Designing a nanobody against a winged helix-turn-helix regulator

The starting design is a nanobody modelled with its CDR2 and CDR3 loops against a mostly helical patch of a winged helix-turn-helix transcriptional regulator from Myxococcia. All structures and effects here are computed, and none is confirmed by experiment.

Target: MPIKCDPPETDRGRIKRWKKTMKFTPDLDERAALLDVVAQSTRLRLFYLLDQLGEVCVCDLAEILGVTQSAVSQQLAKFKAYGLVAARRDNQTLFYRLSDGADVKLLRRVALAGLETQP

Starting nanobody: QVQLVESGGGLVQAGDSLTLSCAASGRTDDVNVMGWFRQHPGKEREFVASIRTKIGTTYYADSVKGRFTISRDDVKNMVYLQMNSLKPEDTAVYYCAAKVGFLGSGYPERYEYWGQGTQVTVSS

In silico complex, binder last:
């Protein structure tokens, strides 16, 4: 016999009231977009390295990740567009760090909690 | 520091259109969200609309959705609020605001920079 969605009548009334009062606010869309930035393996590894290393140059990030500096720079530009990193220039070298604030604090807890740190 | 200056407020009749402008100056590179809030007499500021300055994504309060449009001119560091089909309920002081963080664009306490406000009055 096929499974059907055939709930009791009292449950339908509750669901209709929930649908009428429940609003998916912009806050959820904002959170989804921010989480999506770190949901890709390459960007999650970059986020992790910035969390562990603090302020670090593009060349060191590229060396650790085994990719080109151009590839790292593109991912950092995305982080910067979402307010997740700050850059500091020292002569010809550009250093990045995670931004201070609630957004980065949230992402650390959601994406990195429970991971072991490098000694 | 970021400075924000609103303009374009005034007295209009119900059904009219009005465009508010917000000029941003100073260290605007760190700003990732700009928004419009409004304050009715005796009420707290309420969210109207926001725009992500780097990626262009917009959000609107339900009460203005379909009537108001937020937009940005990246070259001029200007943010606009196009208000169509204005109602007496839209009467308020409108504030431009800017923030660094990405989340929470609907909460006034999350914004670091504010303009002084511009009055919009919609008569019936």
């Amino acid at each position: 016999m096929p499974i059907k969605c055939d709930p009791p009548e009292t449950d339908r009334g509750r669901i209709k009231r929930w649908k009428k009062t429940m609003k998916f606010t912009p806050d959820l869309d904002e959170r989804a977009a921010l989480l999506d930035v770190v949901a890709q393996s390459t960007r999650l590894r970059l986020f992790y390295l910035l969390d562990q290393l603090g302020e670090v140059c593009v060349c060191d990030l590229a060396e650790i990740l085994g990719v080109t500096q151009s590839a790292v720079s593109q991912q950092l530009a995305k982080f910067k567009a979402y307010g997740l990193v700050a850059a500091r220039r020292d002569n010809q070298t550009l250093f990045y760090r995670l931004s201070d604030g609630a957004d980065v604090k949230l992402l650390r807890r959601v994406a990195l909690a429970g991971l072991e740190t490098q000694p | 520091q970021v400075q924000l200056v609103e303009s374009g407020g005034g007295l209009v009749q119900a059904g009219d259109s009005l465009t508010l402008s917000c000029a941003a100056s100073g260290r605007t590179d760190d700003v990732n969200v700009m928004g419009w809030f409004r304050q009715h007499p005796g009420k707290e500021r309420e969210f109207v609309a926001s725009i992500r300055t780097k990626i262009g994504t917009t959000y609107y309060a339900d009460s203005v959705k379909g009537r108001f449009t937020i937009s940005r001119d990246d070259v001029k560091n200007m943010v606009y609020l196009q208000m169509n089909s204005l109602k007496p309920e839209d009467t308020a002081v409108y504030y431009c605001a800017a923030k660094v963080g990405f989340l929470g664009s609907g909460y006034p306490e999350r914004y670091e920079y504010w303009g002084q406000g511009t009055q919009v009055t919609v008569s019936s």

Numbering runs sequentially along each chain rather than by an antibody scheme. In CDR3, F102 and L103 lie against target E30 and L34 and make backbone hydrogen bonds to target D103. Binder G104 and S105 hydrogen-bond to E30, and Y107 rests on target D27. In CDR2, R52 forms a salt bridge with E30, Y59 covers target P26, D29 and E30, and K54 and I55 touch target A81 and Y82, respectively. Each mutant is made from the best design so far and compared with it, and only improvements are carried forward.

What happens with Y59F and G104N? Computed binding goes down. Y59F removes the hydroxyl from the ring beside target P26, while G104N adds a side chain where the binder's backbone bonds to target E30. Crowding there is plausible, but the mutant cannot be placed reliably, and neither mutation is tested alone.

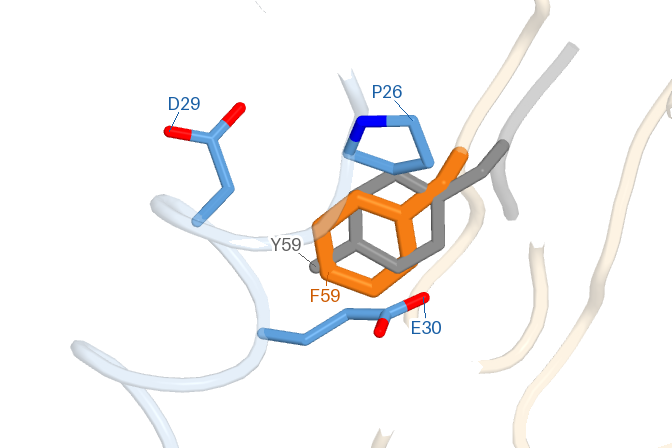
Y59F is shown with the old side chain in gray, the new one in orange, and target P26, D29 and E30 in blue. In every panel, a dashed line is a polar contact in that particular model; only those that persist from model to model count as bonds in the text.

How do R52N, T53S and Y107D fare together? Computed binding stays about level, and the mutations are not kept. N52 gives up the salt bridge to target E30 and only grazes target A81. D107 loses the packing on target D27, and position 53 has no steady contact before or after. Binder I55 gains contact with A81, so the losses may be either cheap or offset.

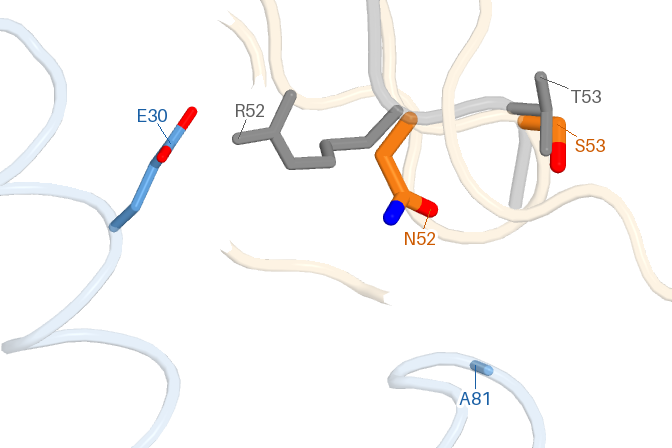
R52N and T53S appear with target E30 and A81.

What if R52N comes with Y59K and F102R? The calculation strongly disfavors this mutant and finds no dependable pose. Binder F102 had rested on target E30, A33, L34 and Y82, and Y59 on the patch around target P26. Since R52N was tolerated in other company, replacing those rings with flexible, charged chains is the likelier cause.

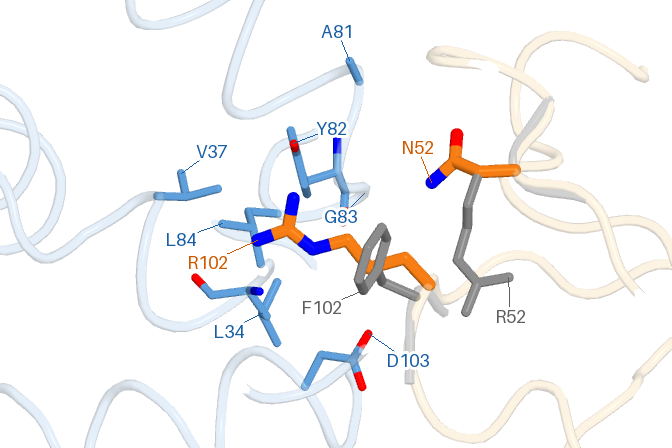
F102R and R52N are laid onto the earlier pose, near target L34, A81, Y82 and D103.

What do R52K, S105P and Y107M do? Computed binding drops sharply, leaving the new contacts uncertain. Lysine keeps the charge facing target E30, but proline has neither serine's hydroxyl nor its backbone NH, and methionine replaces the ring on target D27. Disrupted hydrogen bonding between CDR3 and E30 is one possible explanation.

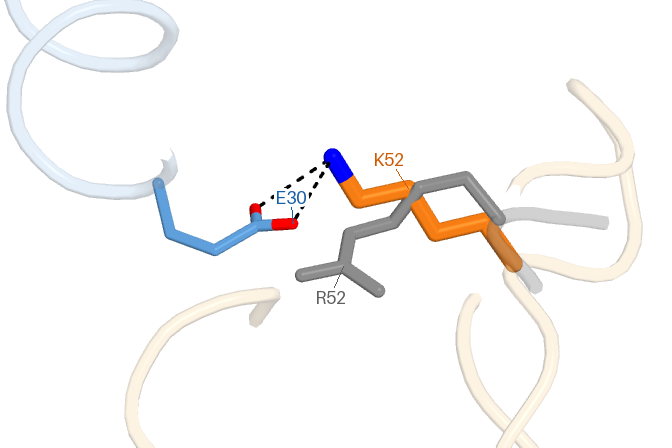
R52K is drawn beside target E30.

How does a mutant with Y59H, G104Y and Y107N compare? It underperforms badly in silico, with no clear placement on the target. The tyrosines that lay on target P26 and D27 become smaller polar residues, and the glycine bonded to target E30 gains a bulky ring. Lost packing and crowding could both contribute.

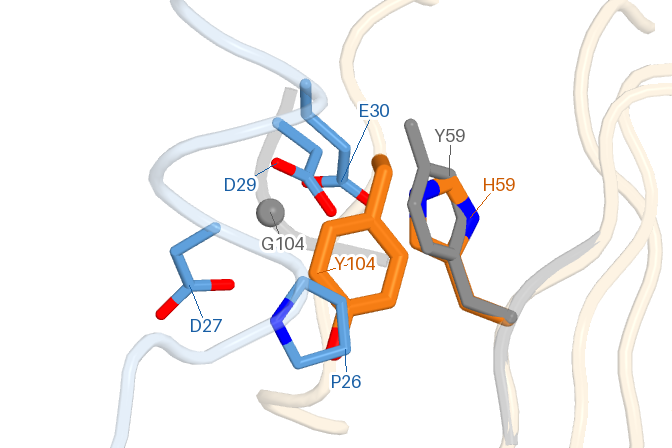
Y59H and G104Y are overlaid on the earlier pose, with target P26, D27, D29 and E30.

What about R52Y with L103Y? The pair is computed to be highly unfavorable. R52Y removes the charge paired with target E30, and L103Y enlarges a side chain seated among target E30, R31, L34 and D103. That space may not suit a broad ring, though the modelled complex is too uncertain to show a clash.

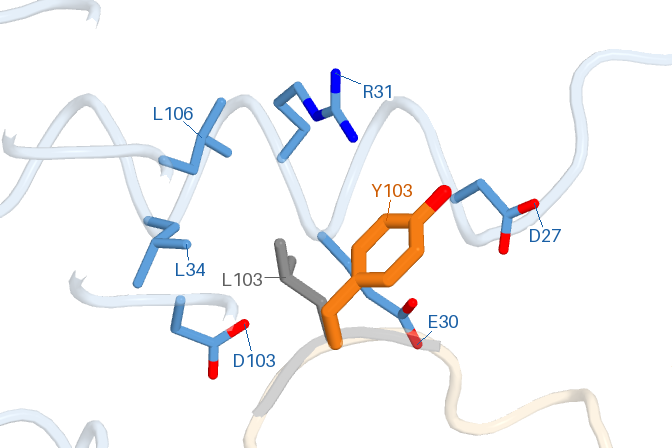
L103Y is shown among target D27, E30, R31, L34, D103 and L106.

Where do V100E, F102Y and G106W lead? Computed binding goes up, and this mutant becomes the best design so far. Binder W106 lies against target T25 and P26, where glycine had no steady contact. Y102 preserves the phenylalanine's packing and its backbone bond to target D103, while position 100 still has no lasting contact. The tryptophan's added surface is an attractive explanation, since aromatic rings stack well on proline, but its effect is not isolated.

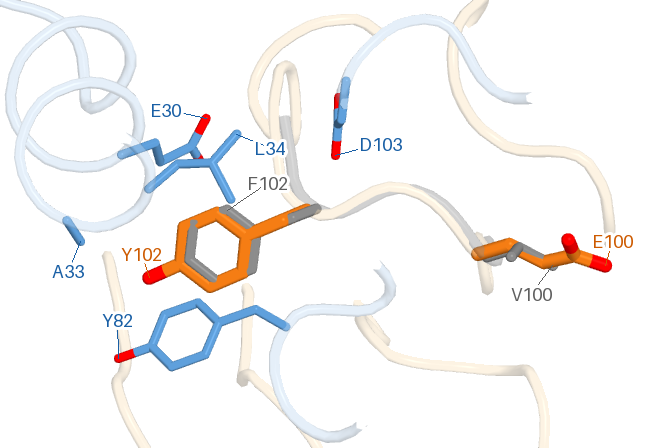
F102Y and V100E appear with target E30, A33, L34, Y82 and D103.

What follows from I55L and G101V? The mutant underperforms in silico. Binder L55 reaches target A81 as well as Y82, and V101 presses on target D103, which glycine only brushed. These added contacts do not explain the decline.

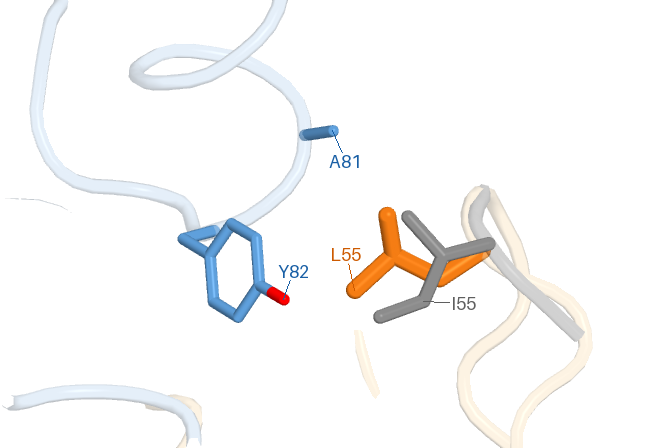
I55L is drawn with target A81 and Y82.

How does the calculation treat Y59D with S105Q? It disfavors them heavily and settles on no reliable arrangement. Y59D puts a negative charge where a ring lay against the target's acidic D29 and E30, which may cause repulsion. S105Q also lengthens a side chain that hydrogen-bonded to E30.

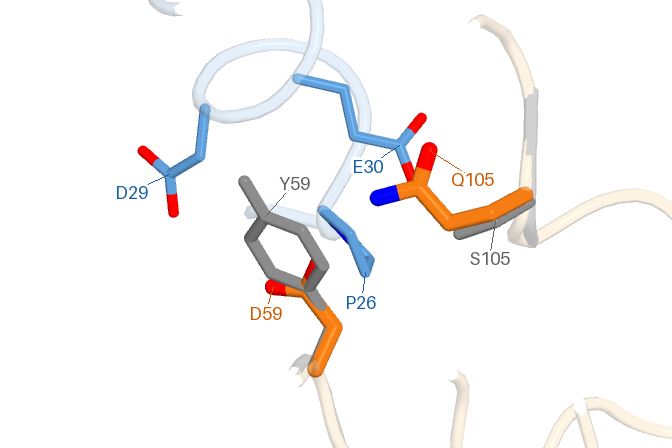
Y59D and S105Q are superimposed on the earlier pose beside target P26, D29 and E30.

What comes of Y59R, Y102W and L103Y? Computed binding falls steeply, and the pose becomes uncertain. Binder positions 102 and 103 both sat against target E30 and L34, so enlarging them together may overfill the site. Arginine at 59 might suit the nearby target acids, but it also removes the ring that covered them.

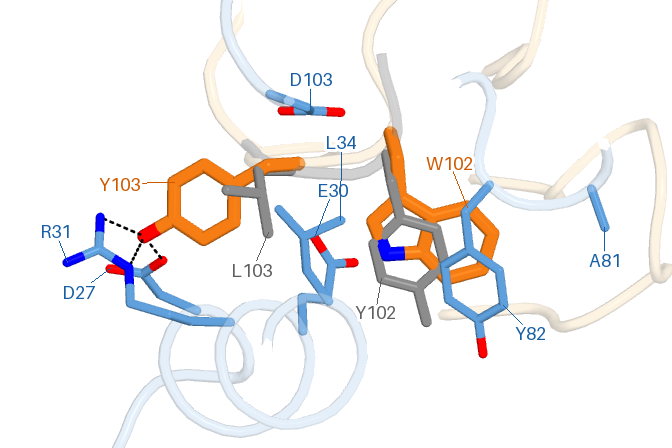
L103Y and Y102W are shown near target E30, R31, L34, Y82 and D103.

And G101R with L103E? This mutant is strongly disfavored by the calculation, with no trustworthy contacts to inspect. L103E trades a hydrophobic side chain for an acid next to target E30 and D103, probably a poor match. G101R adds bulk where glycine just skimmed D103 and may share the blame.

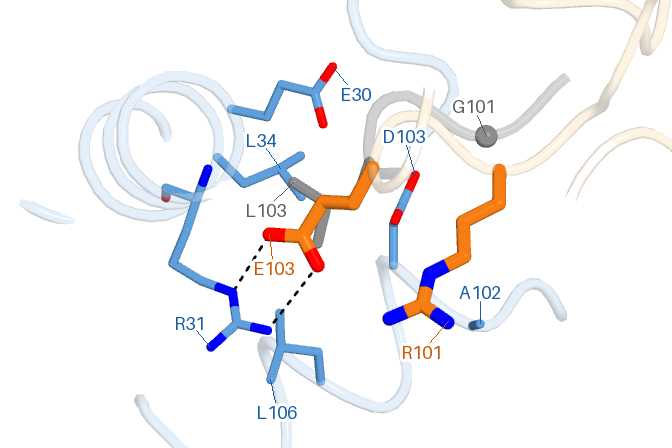
L103E and G101R appear among target E30, R31, L34, A102, D103 and L106.

What is the effect of K54Y and S105L? The mutant outperforms in silico, and both mutations are carried forward. Binder Y54 spreads over target K80 and A81, whereas lysine met only A81, and removing a positive charge near K80 may help. L105 loses serine's side-chain hydrogen bond to target E30 but keeps the backbone one.

CDR1 also joins in: binder D29 makes a backbone hydrogen bond to target K80, binder D30 forms a salt bridge with that lysine, and binder N32 bonds to the backbone of target A81. Meanwhile binder R52 loses its packing on E30, and Y59 leaves target P26 and D29. The interface seems to shift toward K80, though neither mutation can be credited alone.

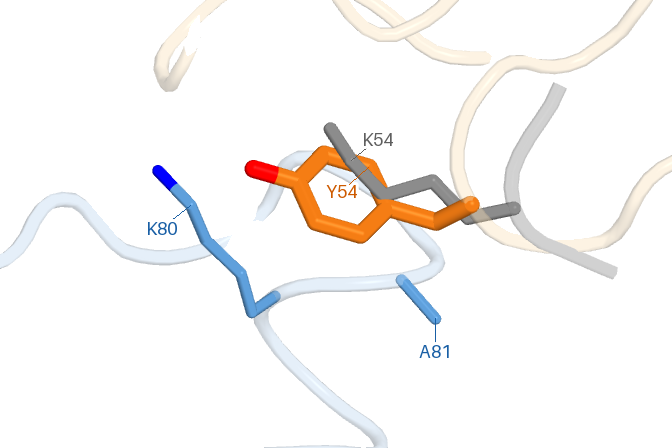
K54Y is shown beside target K80 and A81.

What happens when I55L is paired with R110K? The combination is computed to be favorable and becomes the best design so far. Binder L55 again touches target A81 as well as Y82, while K110 loses the salt bridge that R110 made with target D103. The contacts do not readily explain the gain. I55L was disfavored alongside G101V, so the accompanying mutation or the changed background probably matters.

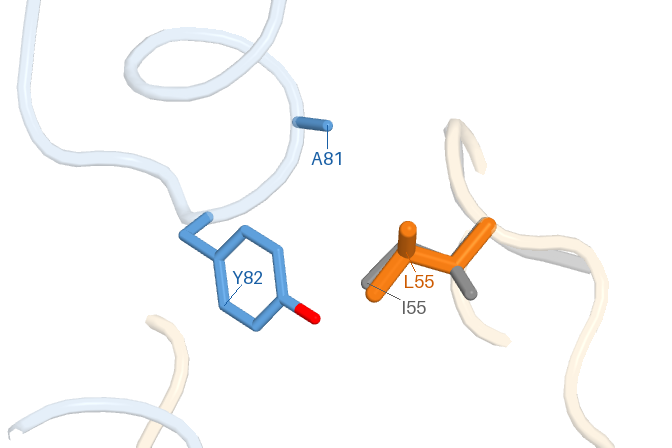
I55L appears next to target A81 and Y82.

How do Y102L and L105Y perform? They underperform by a wide margin in silico, and no pose is well supported. Y102L removes the ring lying against target A33, L34 and Y82, and L105Y adds one where the binder's backbone bonds to target E30. Either could unseat CDR3.

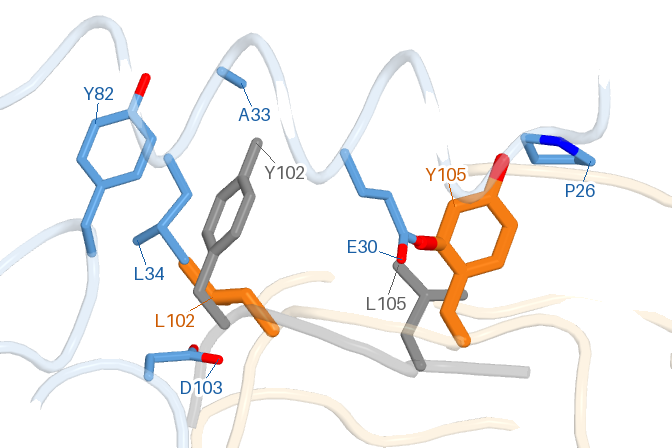
Y102L and L105Y are drawn with target P26, E30, A33, L34, Y82 and D103.

What do Y54S, G101N and L103M bring? Computed binding goes far down, with the nanobody's position unresolved. Serine removes the ring on target K80 and A81, asparagine adds a side chain near target D103, and methionine replaces the branched leucine against target R31 and L34. Poorer packing is plausible, but the three effects cannot be separated.

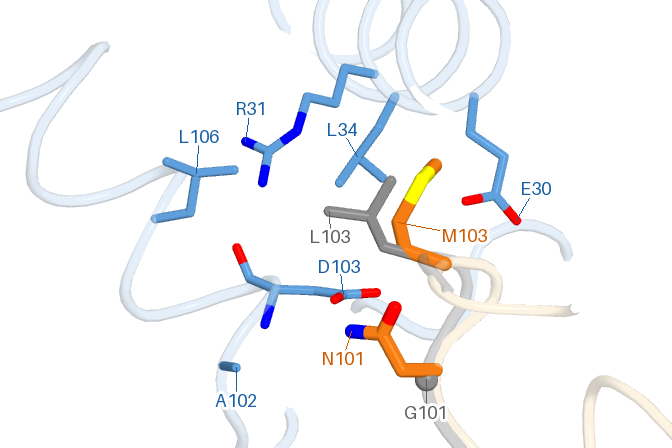
L103M and G101N are laid onto the earlier pose, near target E30, R31, L34 and D103.

Which design comes out best overall? It carries K54Y, I55L, V100E, F102Y, S105L, G106W and R110K. It far outperforms the starting design in silico, and its interface is predicted with confidence.

Final nanobody: QVQLVESGGGLVQAGDSLTLSCAASGRTDDVNVMGWFRQHPGKEREFVASIRTYLGTTYYADSVKGRFTISRDDVKNMVYLQMNSLKPEDTAVYYCAAKEGYLGLWYPEKYEYWGQGTQVTVSS

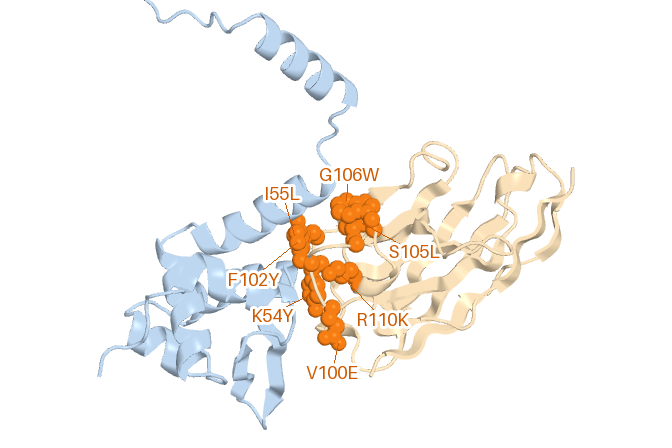
The whole final complex shows the target in pale blue and the binder in pale orange, with side chains that differ from the start as orange spheres.

What does this target want from a binder? The predictions favor a CDR3 with phenylalanine or tyrosine at 102 and leucine at 103, packed around target L34 and bonded through the backbone to target D103. Glycine at 104 and the backbone at 105 hold target E30, with leucine accepted in place of serine at 105. Around this core, the favored design has tryptophan at 106 against target P26, D27 and E30, tyrosine at 54 and leucine at 55 across target K80, A81 and Y82, and acidic or polar CDR1 residues bonding to K80 and A81. Binder R52 and Y107 also make contacts but appear more replaceable.

The predictions disfavor mutants that put a charge, tryptophan or leucine at binder position 102, or proline, glutamine or tyrosine at 105, as well as those that replace binder Y59, G101, L103 or G104. All of these changes come alongside others, so each is a reason for caution rather than a rule about a single residue.